User: A glutamine just past the target's first helix meets both helices that my 92-residue minibinder presents to it. The target is very-short-patch-repair endonuclease from the FCB group.

Target: MNKKQIIEIARQLRKQQTPAEKKLWDVLRNRKFLGLKFLRQHPIIYGDGNKLRFFIADFYCAEKKIIIEIDGKVHNYQKDRDQIRDSITNSLGLKILRIKNEELTRLELVLEKIENFVKSN

Starting binder: NEDDKGVVEMTIDELTYVMDQFLNKIRKRLAEGASRKSIYDQARSSQKYIAEIIRRQYRAGRRKGDKKYQRDLIRLLKAFNRSVKRILKKVR

Predicted complex (target, then binder):
């Protein structure tokens, strides 16, 4: 898999925005939140030049090296994938904040949570 | 065209991960109470795009004579389509 393929996949996923993703994106986009640039459905690419690997971040801020994930899953299988992703993000100097889908009913509290997360960096 | 730069092979694990990303988007839209039409349109779009990826990988495997890879790709596409069908059965 090469970088061009990864970028195209991310573009297709961006076209399939969920209502939860839209709700958060509408307040993060265009530097509206703390003047920070966020990207959505952004590929985090890693590995060596011969074998690229990636995962898709729901929201990514390069300036602060943070990832925000909307988590609507309820089963432990995601827990194992989260542990692998956490290990990779630590090695890349990135930090992940996970937000549950139901928390988005109180968007103002979610934004406070994100602000505190950004400020602890 | 001839400038396809030779299709870069995607592993079965990479393809599985990509497929999971699309399935999760369909599941999220269903869970958030989207309309039946919206969920079906997204599922159809996802199936079309995934089939296009698999078709390109299948041709690459055929050019290399990699029969196992070709069989694994077909199995994977069928599994993806079954998963979409399972999700769509839950649409109200």
């Amino acid at each position: 898999m090469n970088k061009k393929q990864i970028i195209e996949i991310a573009r297709q996923l961006r076209k399939q925005q969920t209502p939860a993703e839209k709700k958060l994106w509408d307040v993060l986009r265009n530097r509206k939140f703390l003047g920070l640039k966020f990207l959505r459905q952004h590929p985090i690419i890693y590995g060596d030049g011969n074998k690229l690997r990636f995962f898709i971040a729901d929201f990514y801020c390069a300036e602060k090296k943070i990832i925000i994930e909307i988590d609507g899953k309820v089963h432990n299988y995601q827990k194992d994938r989260d542990q692998i992703r956490d290990s990779i993000t630590n090695s890349l100097g990135l930090k992940i904040l996970r937000i549950k889908n139901e928390e988005l009913t109180r968007l103002e509290l979610v934004l406070e949570k994100i602000e505190n997360f950004v400020k602890s960096n | 065209n001839e400038d396809d730069k030779g299709v870069v092979e995607m592993t079965i694990d990479e393809l599985t991960y990509v497929m999971d990303q699309f399935l999760n988007k369909i599941r999220k839209r269903l869970a958030e109470g989207a309309s039946r039409k919206s969920i079906y349109d997204q599922a159809r779009s996802s199936q079309k795009y995934i089939a296009e990826i698999i078709r390109r990988q299948y041709r690459a495997g055929r050019r290399k004579g990699d029969k196992k890879y070709q069989r694994d790709l077909i199995r994977l596409l069928k599994a993806f389509n079954r998963s979409v069908k399972r999700i769509l059965k839950k649409v109200r």

Reply: That is target Q16, reached by binder F22 and K25 from helix 1 and Q42 and S46 from helix 2. All structures and binding changes here are computed predictions, not observations. Each step is compared with the parent, the best design so far.

User: Is K25S/Y49I predicted to make the binder stick better?

Reply: No, predicted binding is worse, so the parent stays. Binder K25 lies against target L13, Q16 and Q41, hydrogen-bonds to the Q16 backbone and forms a salt bridge with E21. Serine manages only a hydrogen bond to Q16, while binder I49 still touches target Q12. Losing lysine's reach and charge plausibly hurts, though either change could contribute.

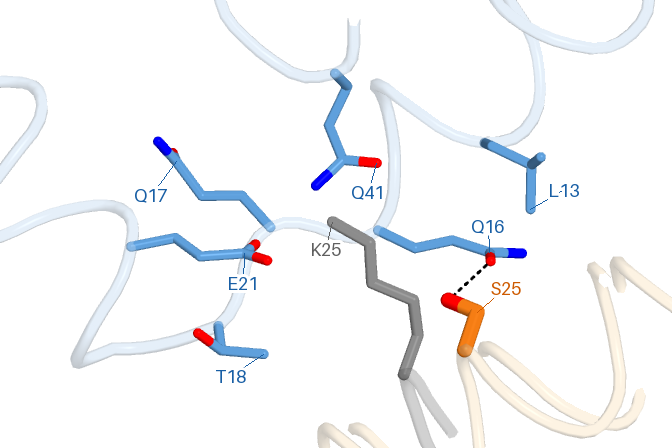
K25S, with the old side chain gray, the new one orange, and target residues including L13, Q16 and E21 blue. In every panel, a dashed line is a polar contact in that particular model; the discussion ignores those that don't recur across predictions.

User: Can Q21Y/N24R/K25F be expected to benefit binding?

Reply: No, it is predicted to be detrimental and is dropped. Binder Y21 adds contacts with target F55 and I56, but binder F25 loses the salt bridge and backbone hydrogen bond. Binder R24 also brings a positive charge near target R81, which probably repels it.

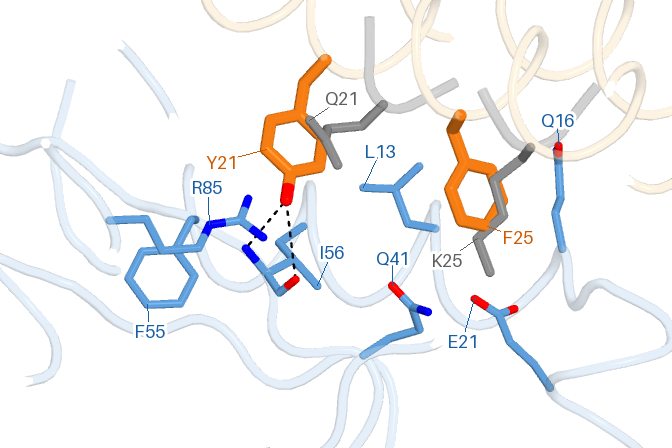
K25F and Q21Y near target L13, Q16, E21, F55 and I56.

User: With E14K/D20M, is modelled binding tightened or loosened?

Reply: Seemingly neither, so the parent stands. Binder K14 touches target M1 as the glutamate does. D20M trades a salt bridge with target R81 for contact with Y77, which suggests that this bridge is replaceable.

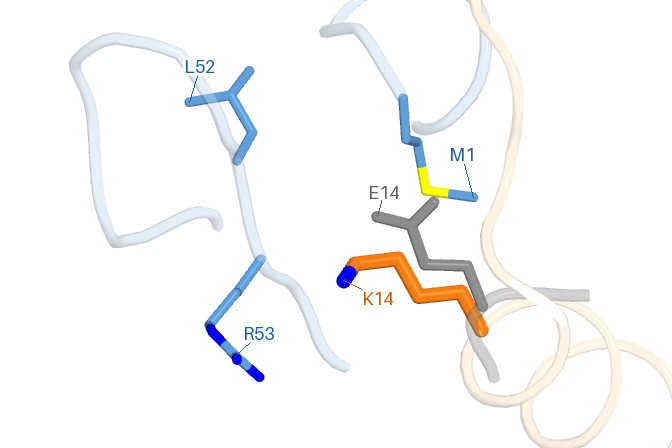
E14K beside target M1, L52 and R53.

User: Does S45A/Y49F tend to improve or spoil predicted binding?

Reply: It improves predicted binding and becomes the parent. On helix 2, binder Y49 rests on target Q12, whereas F49 covers E8, I9 and Q12. Binder R56 gains a salt bridge with target E8, and binder position 45 stays peripheral. Removing the hydroxyl may let the ring settle against the target helix, but the two changes are not tested apart.

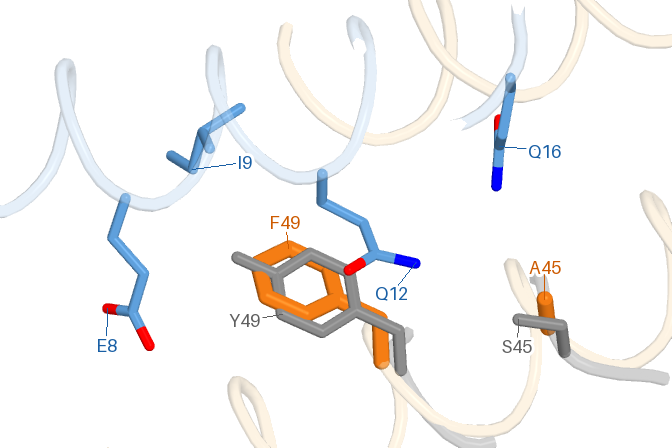
Y49F and S45A facing target E8, I9, Q12 and Q16.

User: Is E14Y/K25N/F49Q expected to bind more tightly than this parent?

Reply: No, it is expected to bind far less tightly and is discarded. No reliable pose emerges, so the new contacts are unknown. The parent uses E14 at target M1, K25 around target Q16 and E21, and F49 on the target helix. Disturbing all these places together may be too much.

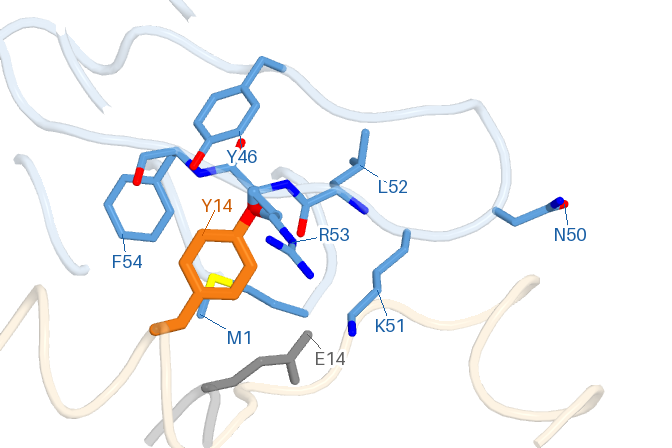
E14Y with target M1, Y46 and N50 through F54.

User: Does E14H/F22L/Q42Y give a better predicted hold?

Reply: No, predicted binding is far worse, the placement is uncertain, and the parent stays. There, binder F22 spans target I9, Q12, L13 and Q16. Leucine may fill that space poorly, although histidine near target M1 or a bulky tyrosine near Q16 could also matter.

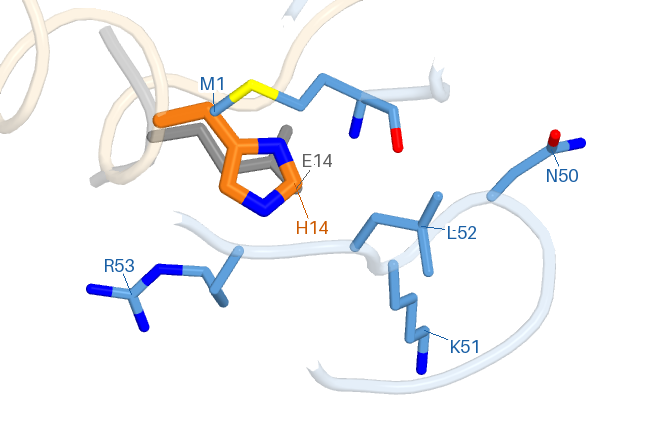
E14H laid onto the parent's pose, near target M1 and N50 through R53.

User: Can K25R/R29A be regarded as beneficial?

Reply: No, it is predicted to be inconsequential and is not kept. Binder R25 preserves the salt bridge to target E21 and the bond to the Q16 backbone, so another long cation appears to serve. Binder A29 gives up backbone hydrogen bonds to target Q16 and Q17, while binder E32 gains a bond to target N101.

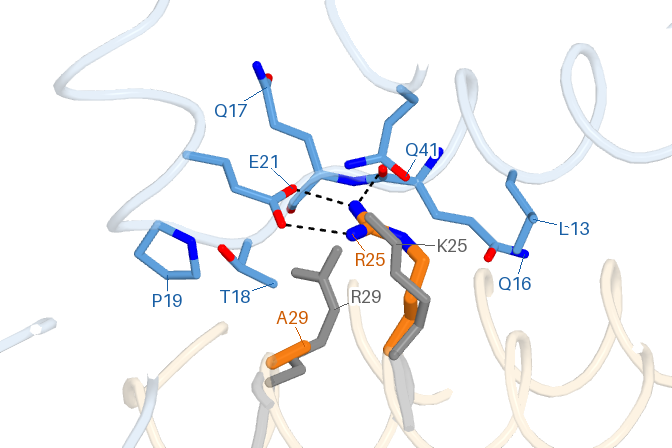
K25R and R29A with target L13, Q16 through P19, and E21.

User: Does N24Y/F49R tighten or loosen the modelled binding?

Reply: It loosens it greatly, by the look of the prediction, so the parent holds. Binder Y24 reaches target R81. Binder R49 pairs with target E8 and still touches Q12, but leaves I9. An exposed salt bridge may be a poor substitute for a ring covering nonpolar surface, though N24Y may share the blame.

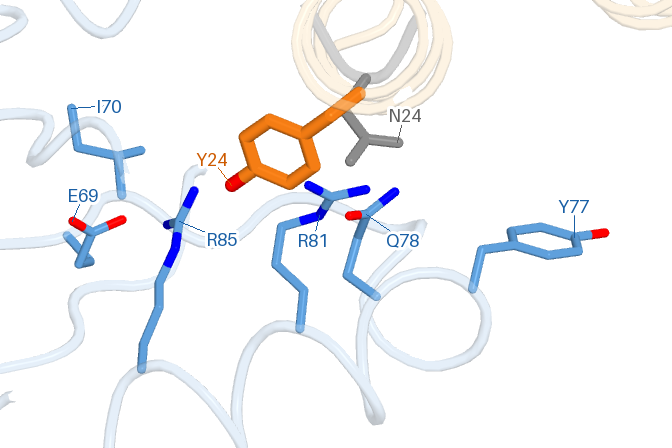
N24Y near target Y77, Q78, R81 and R85.

User: Is K25Y/I53V expected to improve or spoil binding?

Reply: It is expected to spoil it badly and is set aside. Binder Y25 retains contact with target L13, Q41 and the Q16 backbone, but has no charge to offer E21. Binder I53 only grazes target E8, and valine makes no lasting contact, so the lost salt bridge seems the likelier cause.

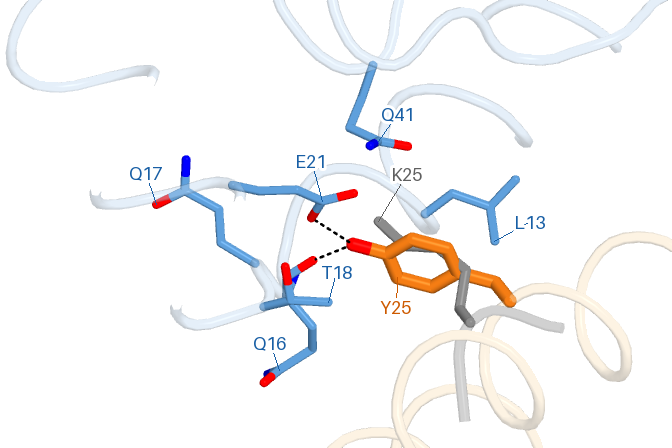
K25Y among target L13, Q16, E21 and Q41.

User: Is E14F/F22S/R29L computed to bind more tightly than the parent?

Reply: No, far less tightly in the prediction, and it is dropped. There is no trustworthy pose to inspect. Serine removes the broad nonpolar face of binder F22, and leucine lacks the polar tip that binder R29 can offer the target's Q16 and Q17 backbone. Either loss, or E14F, might contribute.

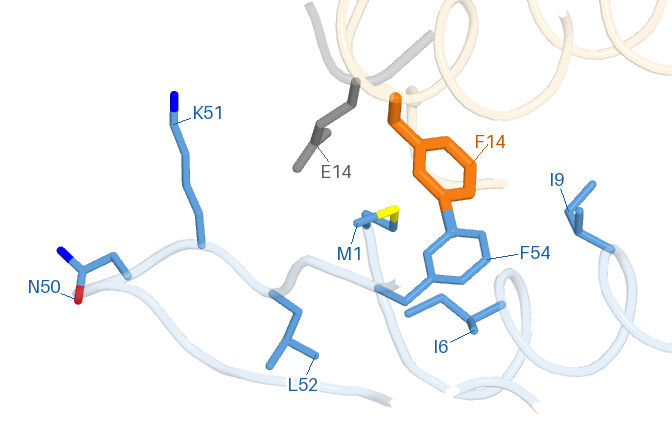
E14F with target M1, I6, I9, L52 and F54.

User: Is E14M/Q21L/A34Y predicted to make the binder stick better?

Reply: Yes, predicted binding improves, making this the parent. Binder M14 exchanges the glutamate's contacts with target M1 for R53 and F54. Binder L21 touches target I56 as well as L13, and Y34, in a binder loop, rests on target P19. More nonpolar contact plausibly helps, but no single change can take the credit.

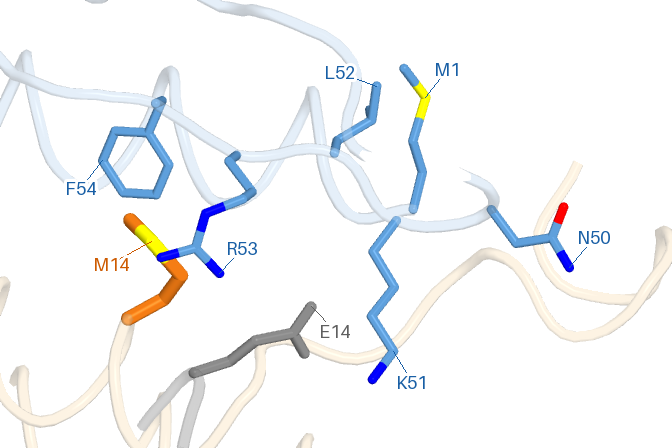
E14M beside target M1 and N50 through F54.

User: Can K28R/Y34A/Q42S be counted as beneficial?

Reply: No, it makes little predicted difference, and the parent stays. Binder R28 keeps target T18, adds salt bridges with E21 and D58, and bonds to the I70 backbone. Binder A34 loses target P19, while binder S42 hydrogen-bonds to target Q16. Gains and losses may cancel, or the new bridges may be worth little.

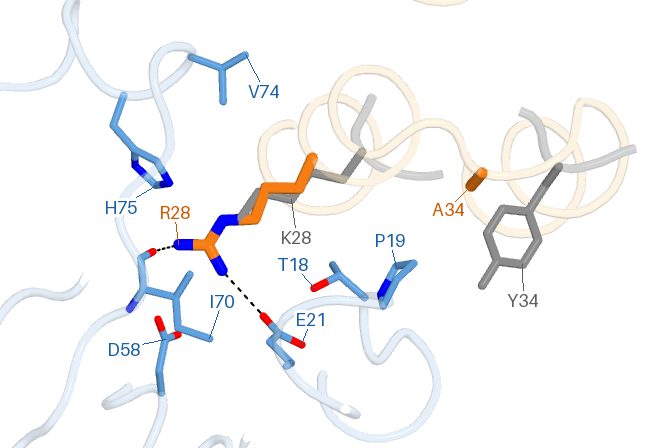
K28R and Y34A with target T18, P19, E21, D58 and I70.

User: With V7N/V8E, is computed binding tightened or loosened?

Reply: Apparently neither, so both changes are left behind. Neither valine in this binder loop holds a lasting contact in the parent. Binder N7 makes backbone bonds with target M1 and N2 and touches N50, and the backbone of binder E8 bonds to target Q5. The contacts do not explain why nothing is gained.

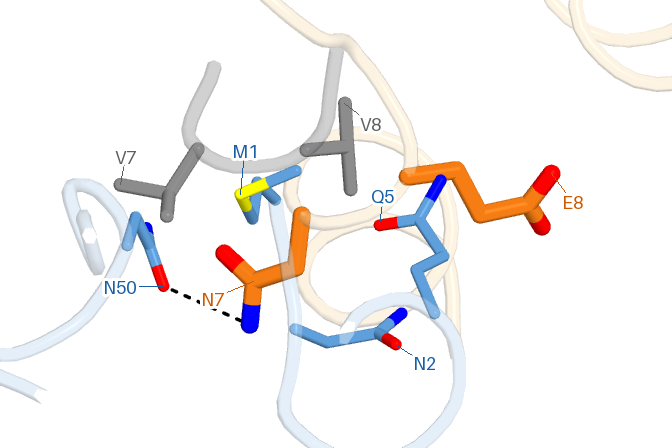
V7N and V8E near target M1, N2, Q5 and N50, with the parent laid onto the new pose.

User: Does R29F/Y34A tend to improve or spoil modelled binding?

Reply: It improves modelled binding, and both changes carry forward. Binder R29 only brushes target Q17 in the parent, whereas F29 lies along Q16, Q17 and T18. Binder A34 still touches target P19. The flat ring probably suits this stretch of target loop, although its effect is not isolated.

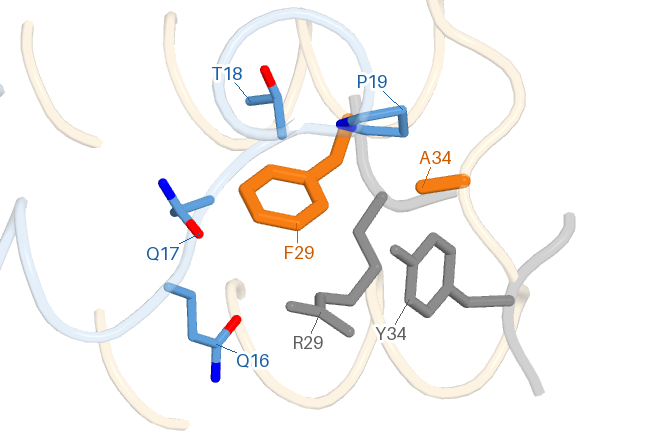
R29F and Y34A along target Q16, Q17, T18 and P19.

User: Is V7A/E32K expected to bind more tightly than that parent?

Reply: No, it is expected to bind far less tightly and is rejected. Binder E32 hydrogen-bonds to target T18, N101 and the A20 backbone. Lysine occupies the same patch but loses those bonds, presumably because its charged amine cannot accept them. Binder V7 hardly meets the target, making E32K the stronger suspect.

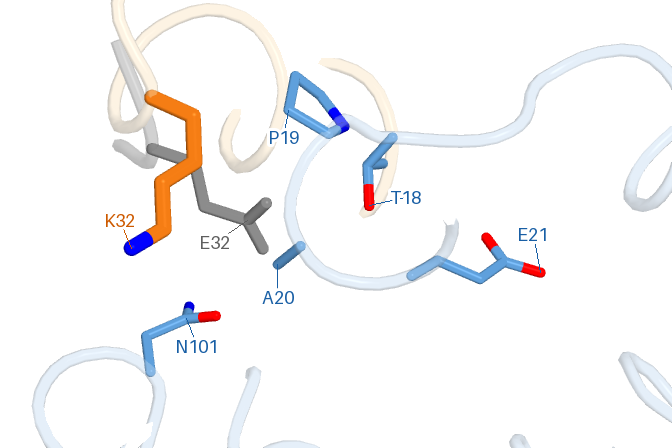
E32K beside target T18, P19, A20, E21 and N101.

User: Does M14D/F29L/F49Y strengthen the predicted hold?

Reply: No, predicted binding stays roughly where it is, and the parent is retained. Binder D14 keeps only target M1, and binder L29 only target T18. Binder Y49 still covers target E8, I9 and Q12, although binder R56 loses its salt bridge. Keeping that ring may matter more than the contacts surrendered.

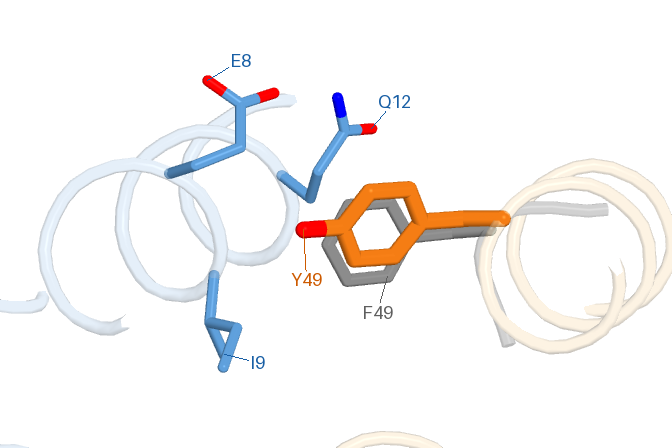
F49Y against target E8, I9 and Q12.

User: Is M14W/Q42T/F49Q predicted to improve or spoil binding?

Reply: It is predicted to spoil it and is not adopted. Binder W14 adds target F54, and binder T42 touches target Q16 in place of a hydrogen bond. Binder Q49 bonds to target Q12 but leaves E8 and I9, and binder R56 loses its bridge. The missing ring is a plausible cause, though not an isolated one.

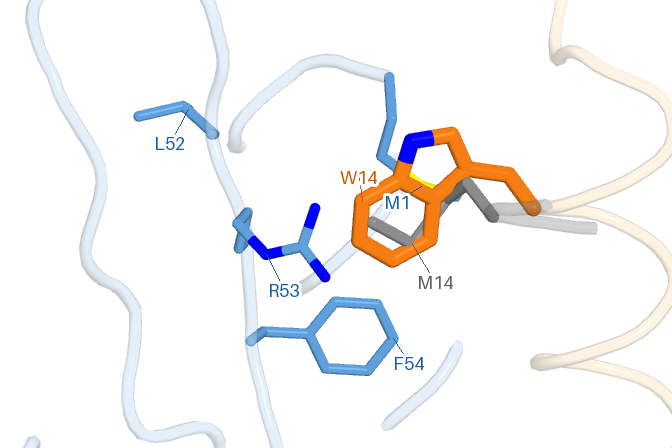
M14W beside target M1, L52, R53 and F54.

User: Which design is best overall?

Reply: The parent established by R29F/Y34A, which is predicted to bind far better than the start. It carries E14M/Q21L/R29F/S45A/Y49F, with position 34 back at its original alanine.

Its sequence: NEDDKGVVEMTIDMLTYVMDLFLNKIRKFLAEGASRKSIYDQARASQKFIAEIIRRQYRAGRRKGDKKYQRDLIRLLKAFNRSVKRILKKVR

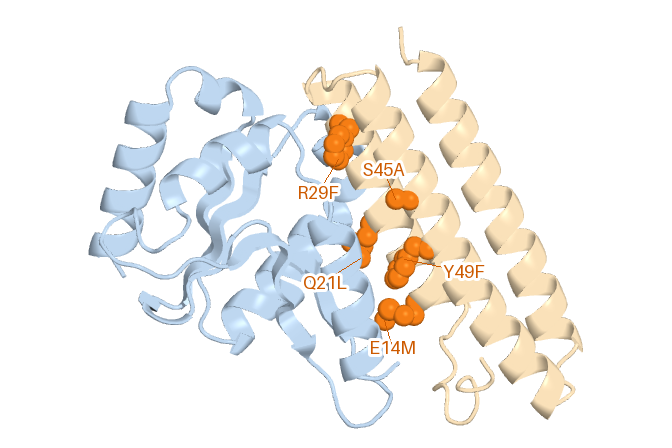
The final complex, with the target pale blue, the binder pale orange, and side chains that differ from the start as orange spheres.

User: What does this target want from a binder?

Reply: The predictions favor aromatic rings at binder positions 22 and 49, which together cover target E8, I9, Q12 and L13. They favor lysine or arginine at binder 25, within reach of the target's Q16 backbone and E21, although the best design shows backbone hydrogen bonds there without the salt bridge. At binder 32 they favor glutamate, bonding to target T18, A20 and N101.

Nonpolar side chains at binder 14, 21 and 29 accompany the gains, with L21 on target L13 and F54, and F29 along target Q16 to T18. Binder positions 14 and 29 appear fairly tolerant, however.

The predictions argue against removing either ring at binder 22 or 49, neutralizing 25, reversing the charge at 32, or placing a cation beside target R81. Extra salt bridges do not reliably help. Because every step combines changes, each of these preferences remains an inference.